Shaping a minibinder for a YlxR domain-containing protein

How can one small protein cover exposed hydrophobic side chains while also satisfying the charges and backbone groups around them? That was the problem posed by a site on a YlxR domain-containing protein from Campylobacterota. All structures and binding effects here came from computation, not experiment.

Target sequence: MAKIINKPTRMCVVCRERSNQLSLLRLQCREGVLESHCGVGRSFYLCFNCIEHKKTPGLLARQCKSNALEMLKNRLKEIVVNDG

Starting binder, 93 residues: QQQQQQEEQEFPELPELNEEERQEFLRLRREFRRTFRYLSGEDRRLMERRWDRLSNRSKVRILWNFSKRRERGELRSPREIRRFLRMVLRIIA

Predicted complex (target, then binder):
């Protein structure tokens, strides 16, 4: 696996572990709303294992400057299914 | 029912993958889908429906994690495999 997949590594914002970029969600916040990264602007990364991590809603809130935790969680789940 | 319908070329929509990488993820997809037999009844049917609706990028993320857990020896028993599959299902349901 690793020998074939030669893409950059990035750090998950929640667990701080580095992983191949292909294994990570690439996210952004726009006007308090969590989105898949659209190719322009600042992005951050979240690994698959941290999607349901207990710290994730709070970190998303920090990234998006929003306290709408349930909306952020719902947006994250939506992105996981639909991203690409 | 010894062979599912092949979904070849349902995986070409990731331009960042070269041909070798694409072939590796196609192999992983076949291997991962074979593990669905460890789910019973309703969970297996739900997993198949939800998996088929996932984007190729989302499939690649899951397959990468499947492969890494297997390399680490974390998917050796049916119980470990079911635990991983239920986690995937919980996330994508």
């Amino acid at each position: 696996m690793a020998k074939i997949i030669n893409k950059p590594t990035r750090m998950c914002v929640v667990c701080r572990e580095r992983s191949n970029q292909l294994s990570l969600l690439r996210l952004q916040c726009r006007e308090g709303v969590l989105e898949s990264h659209c190719g322009v602007g600042r992005s951050f990364y979240l690994c698959f294992n941290c999607i349901e991590h207990k710290k994730t809603p709070g970190l998303l809130a920090r990234q998006c400057k929003s306290n709408a935790l349930e909306m952020l969680k719902n947006r994250l789940k939506e992105i996981v299914v639909n991203d690409g | 029912q010894q062979q599912q319908q092949q979904e070849e070329q349902e995986f070409p929509e990731l331009p960042e993958l070269n041909e070798e990488e694409r072939q590796e993820f196609l192999r992983l997809r076949r291997e991962f889908r074979r593990t669905f037999r460890y789910l019973s009844g309703e969970d297996r049917r739900l997993m198949e429906r939800r998996w088929d609706r996932l984007s190729n990028r989302s499939k690649v993320r899951i397959l990468w994690n499947f492969s890494k857990r297997r390399e680490r020896g974390e998917l050796r028993s049916p119980r470990e495999i079911r635990r991983f599959l239920r986690m995937v299902l919980r996330i994508i349901a």

In the starting model, binder helices 4 and 5 met around target F48, and helix 4 also reached the target's tail, V80 to G84. Helix 2 and the preceding loop lay against the target's N-terminal stretch. Each mutant was made from, and compared with, the template, meaning the best design so far. Only improvements were carried forward.

The first mutant changed I to P at position 91, where the helix 5 isoleucine had nestled against target F48, I51, E52 and V80. The prediction was that this weakened binding. Proline made no lasting contact, so it probably cost a hydrophobic anchor, and it may also have distorted the helix.

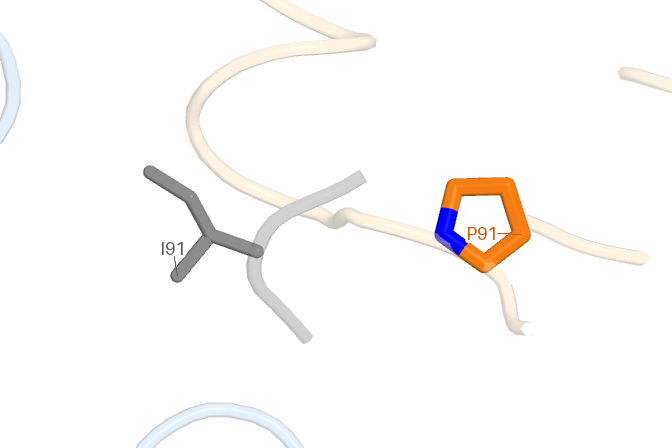
I to P at position 91, with the old binder laid onto the new pose, the old side chain gray and the new orange; target residues, blue in other close-ups, are too distant to appear. The close-ups each come from a single predicted structure, whose polar contacts are dashed; the text follows the consensus of the predictions, so the two can differ.

Next came S to H at position 58 and V to T at position 60, both in helix 4. The serine had hydrogen-bonded to the backbone of target V80, while the valine grazed target L22. The thing to know about this pair is that it greatly weakened the modelled interaction. Histidine kept the bond and leaned on target D83, and threonine still grazed L22. Crowding at 58 was possible, but the contacts did not explain so large a loss.

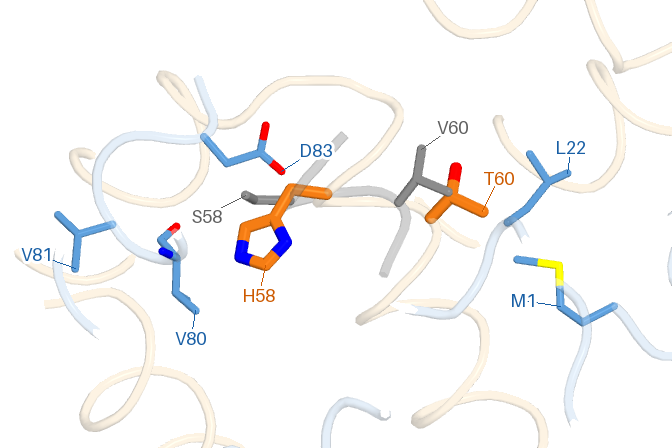
S to H at position 58 and V to T at position 60, near target L22, V80 and D83.

Another mutant combined E to R at position 21 with I to E at position 91. The helix 2 glutamate had touched target I5 and formed a salt bridge with K7, and the isoleucine had covered the target's F48 patch. Predicted affinity sank far below the template's. No reliable bound arrangement emerged, so repulsion from target K7 and a charge in the hydrophobic patch were only plausible explanations.

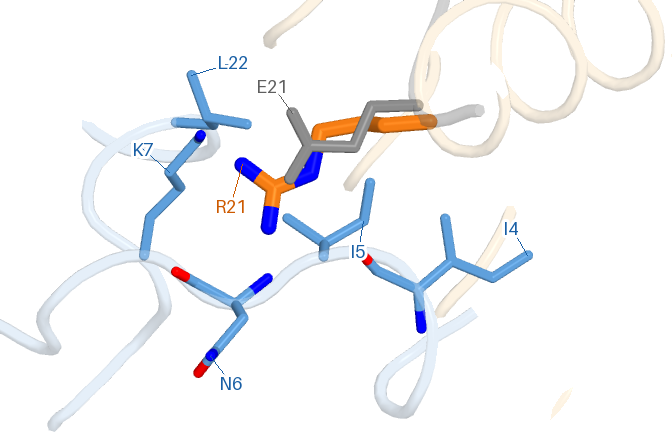
E to R at position 21, laid onto the earlier pose, near target I5 and K7.

E to Q at position 8, in helix 1, came with R to K at position 70, in helix 4. Neither old residue had held on to the target. The computed verdict was no real effect. Their replacements stayed free too, which probably explained the tolerance.

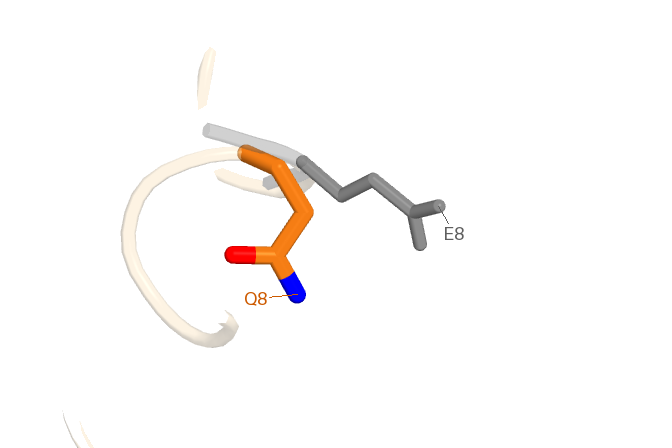
E to Q at position 8, with no target residue close enough to draw.

S to H at position 55 altered a loop serine that had hydrogen-bonded to the backbone of target D83. The mutant was predicted to bind much as before. Histidine bonded instead to the backbone of target N82 and rested along N82 to G84, apparently an even trade.

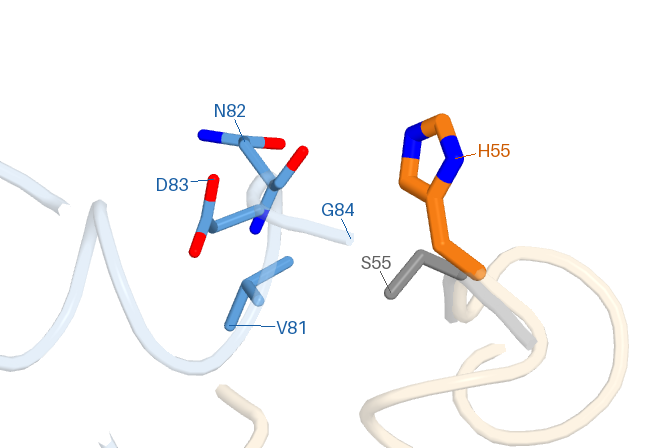
S to H at position 55, beside target V81 to G84.

W to F at position 64 replaced a helix 4 tryptophan that had lain against target N20 and S23. The prediction was that this strengthened binding, and the mutant became the template. Phenylalanine kept both partners and added target M1, I5 and L22, while binder S55 and N65 gained hydrogen bonds to the target backbone. The smaller ring may have let the surfaces settle together.

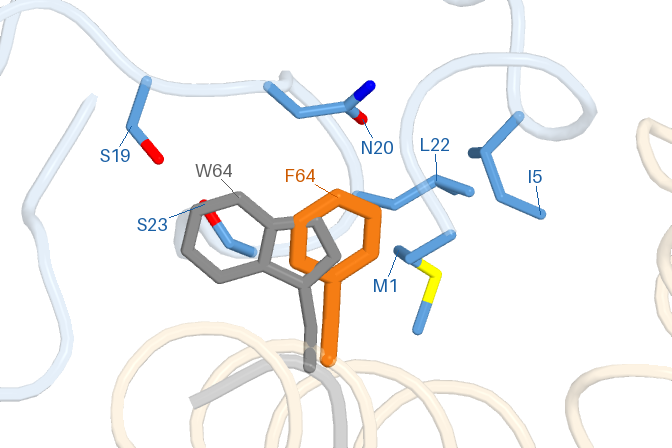
W to F at position 64, among target M1, I5, N20, L22 and S23.

R to G at position 57 removed a helix 4 side chain that had rested on target D83 and G84. This change weakened the modelled interaction. Glycine only brushed those residues, and losing both packing and a positive charge beside the acidic tail was the likely cost.

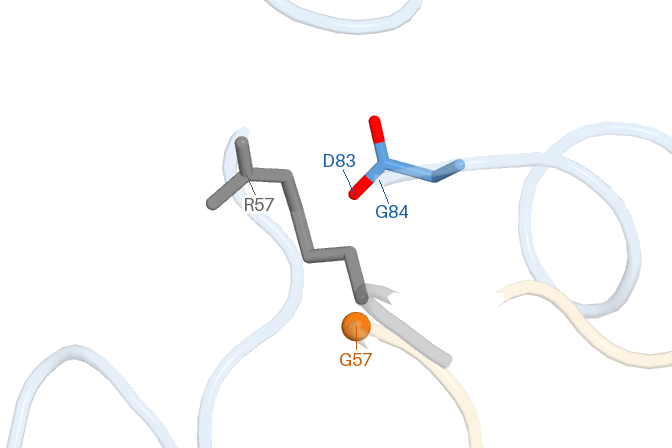
R to G at position 57, beside target D83 and G84.

F to S at position 64 was then paired with N to G at position 65. The ring had touched target M1, I5, N20, L22 and S23, while the asparagine had met target F48 and bonded to the S23 backbone. Predicted affinity rose above the template's, and both changes were carried forward. Serine touched only target S23, and the glycine backbone hydrogen-bonded to target N49. Binder K68 gained a salt bridge with target E17, although helix 2 lost some packing. Smaller residues perhaps let helix 4 reseat, but neither change could be credited alone.

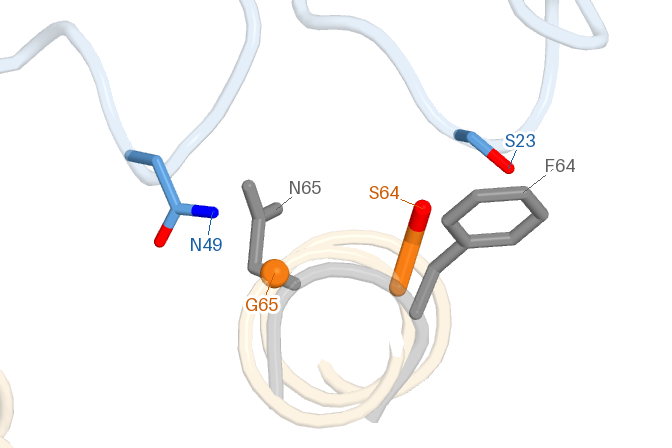
F to S at position 64 and N to G at position 65, with the old binder laid onto the new pose, near target S23 and N49.

In helix 2, E to D at position 21 came with Q to R at position 23. The glutamate had paired with target K7, and the glutamine had no steady partner. The computed effect was neutral. Aspartate lost the salt bridge and arginine found no partner, suggesting that this bridge was dispensable.

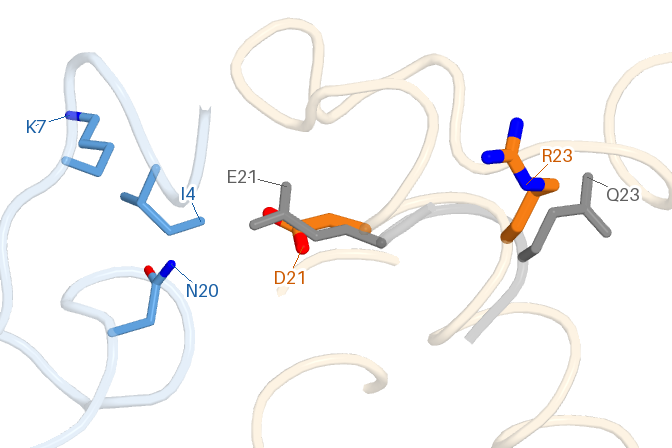
E to D at position 21 and Q to R at position 23, near target I4, K7 and N20.

S to V at position 58 removed a hydroxyl from a residue now bonded to the backbone of target V80 and D83. The mutant was expected to bind about equally well. Valine and binder I92 both settled against target V81, so compact packing seemingly stood in for the hydrogen bonds.

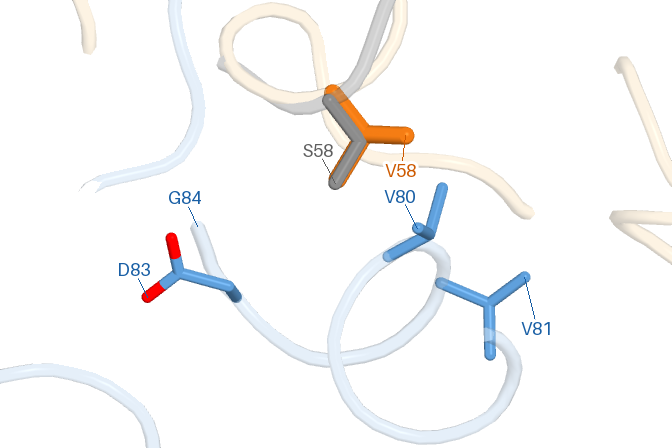
S to V at position 58, near target V80, V81 and D83.

E to L at position 7 altered a helix 1 residue with no lasting target contact. The prediction was that binding stayed essentially unchanged. Leucine made none either, presumably lying too far away to matter.

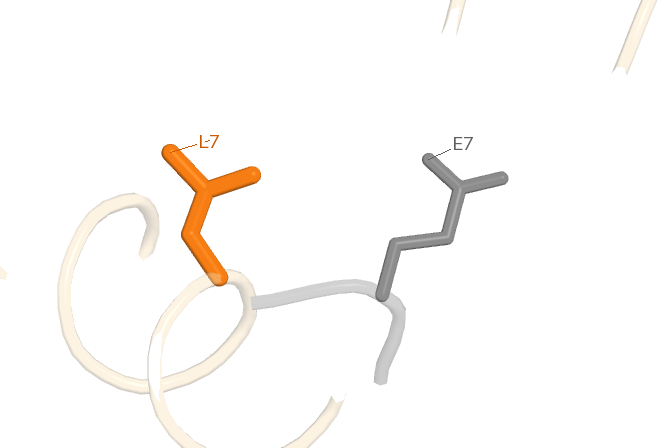
E to L at position 7, with the old binder laid onto the new pose and no target residue within drawing range.

In helix 5, F to N at position 84 accompanied V to F at position 88. Both old residues had pressed on target F48. Together the changes weakened the modelled interaction. Asparagine lost that contact while the new ring kept it, and binder L54 left target V81. Lost hydrophobic cover, excess bulk or both could have been responsible.

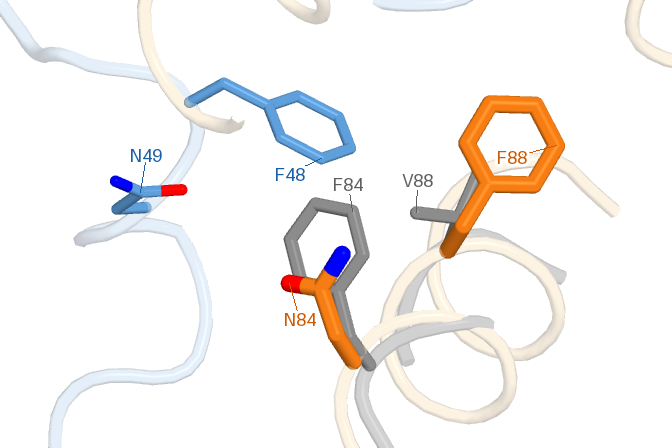
F to N at position 84 and V to F at position 88, near target F48 and N49.

E to D at position 16 came with R to V at position 69. The loop glutamate had touched target L22 and bonded through its backbone to K7, and the helix 4 arginine had hydrogen-bonded to target N49. Predicted affinity stayed level with the template's. Aspartate kept only the backbone bond and valine scarcely reached N49, so the lost contacts probably contributed little.

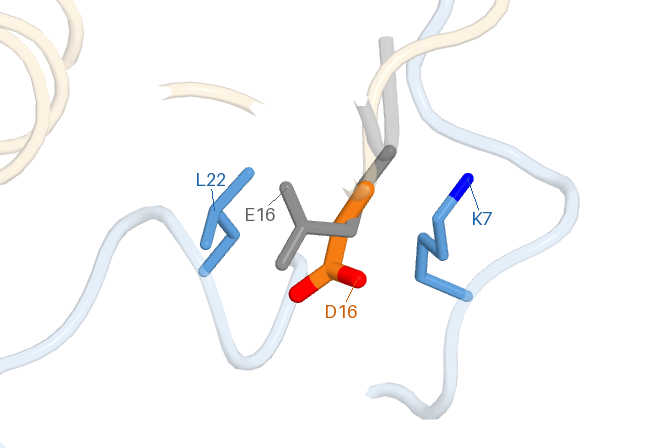
E to D at position 16, near target K7 and L22.

R to L at position 61 replaced a helix 4 arginine that had lain along target S23 to L25, bonded to the L24 and D83 backbones and formed a salt bridge with D83. The computed verdict was no appreciable effect. Leucine fitted against target L24, L25, F48 and V80, where hydrophobic burial apparently repaid the lost polar bonds.

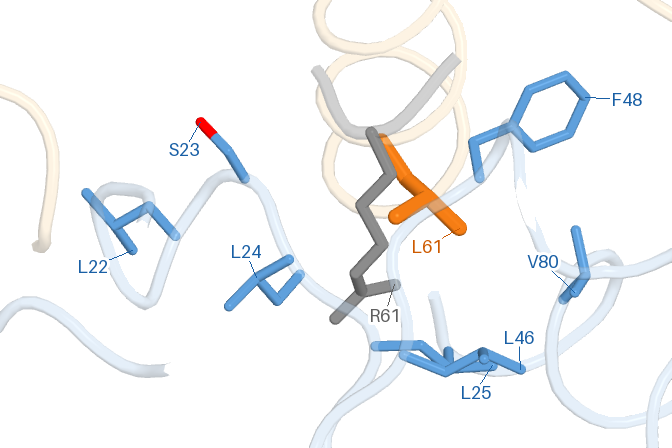
R to L at position 61, among target L24, L25, F48 and V80.

G to E at position 65 added a side chain where the glycine backbone had bonded to target N49. This mutant was predicted to bind far worse. Glutamate pressed on target F48, the bond vanished, and binder F84 lost its hold on that ring. There was probably little room for a long, charged group.

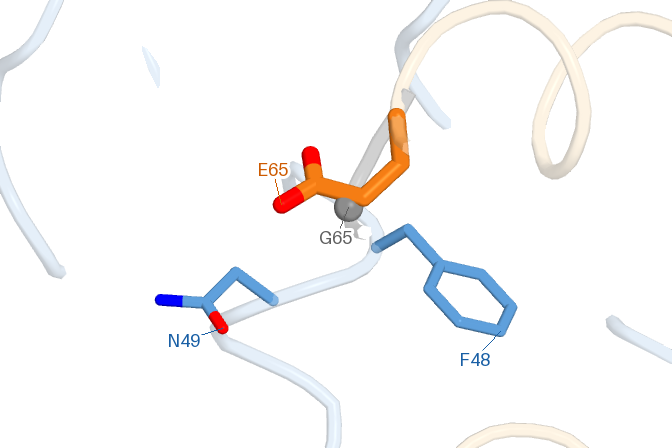
G to E at position 65, beside target F48 and N49.

N to D at position 18 was combined with S to K at position 58. The loop asparagine had skimmed target K7, and the serine had bonded to the backbone of target V80 and D83. The prediction was that the pair weakened binding. Aspartate gained a salt bridge with target K7 and lysine bonded to the V81 and D83 backbones, but binder E16, L54 and R61 lost contacts. As with histidine, a large residue at 58 may have disturbed the fit.

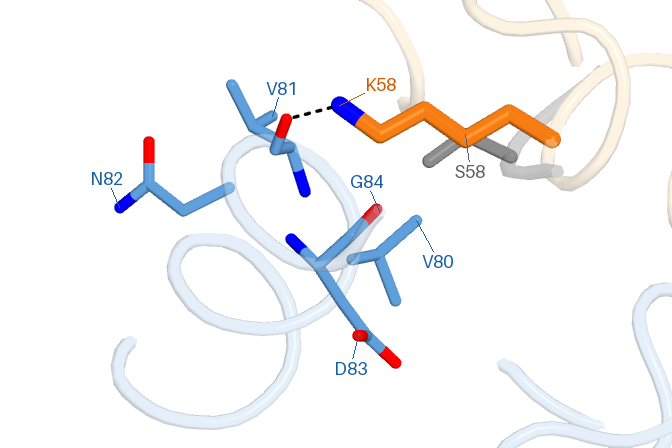
S to K at position 58, beside target V80 to G84.

G to S at position 65 again replaced the glycine whose backbone had bonded to target N49. The change weakened the modelled interaction. Serine made its own bond to N49 and touched target F48, but binder F84, M87 and R90 lost contacts. Even a small side chain seemed to nudge helix 5 away.

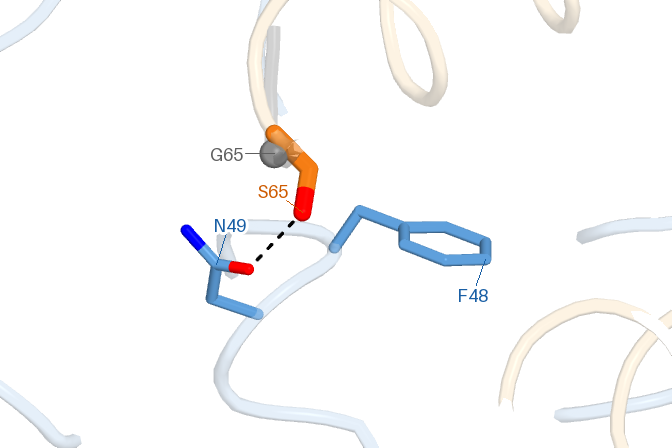
G to S at position 65, beside target F48 and N49.

V to F at position 88 was also tried with R to M at position 90. The valine had touched target F48, while the arginine had formed a salt bridge with target E52 and a backbone hydrogen bond to K77. Predicted affinity sank below the template's. Phenylalanine still met F48, but methionine hardly reached either partner. Binder L54 again left target V81, hinting at crowding from position 88, although the lost bridge was an equally plausible cause.

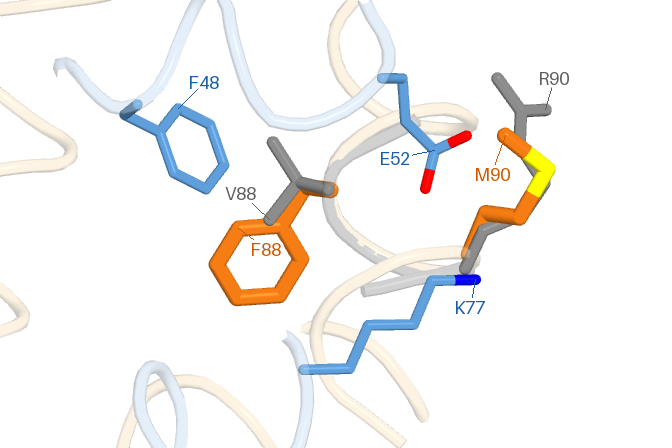
V to F at position 88 and R to M at position 90, near target F48, E52 and K77.

The best design overall carried W to S at position 64 and N to G at position 65. It was predicted to bind far better than the start, with a confidently modelled interface.

Final binder: QQQQQQEEQEFPELPELNEEERQEFLRLRREFRRTFRYLSGEDRRLMERRWDRLSNRSKVRILSGFSKRRERGELRSPREIRRFLRMVLRIIA

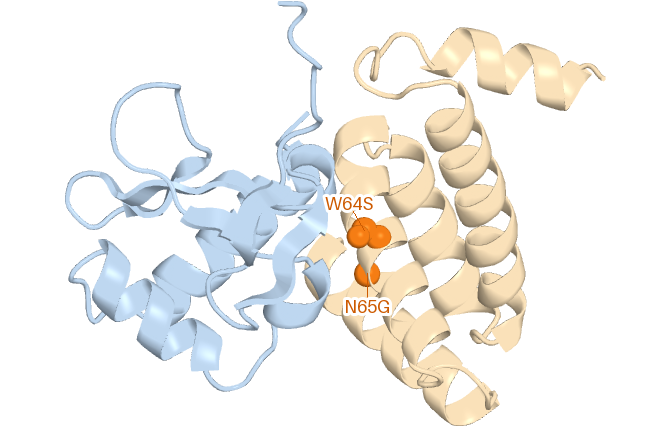
The whole final complex, with the target pale blue, the binder pale orange and the side chains that differ from the start as orange spheres.

The predictions favored an interface carried by binder helices 4 and 5, with hydrophobic I62, F84, M87, V88 and I91 gathered around target F48. They preferred glycine at 65, alongside serine at 64, and arginine over glycine at 57. Position 58 suited a compact serine or valine, and 61 accepted either arginine or leucine. Around this core, binder K68 and R72 paired with target E17, and binder R90 with target E52, though none of these bridges was tested alone.

The predictions argued against proline at 91 and against serine or, especially, glutamate at 65. Less certainly, because they came in paired changes, they disfavored large residues at 58 or 88, asparagine at 84, methionine at 90, glutamate at 91 and arginine at 21. Overall, they rewarded a close fit around target F48 more than extra contacts at the edges.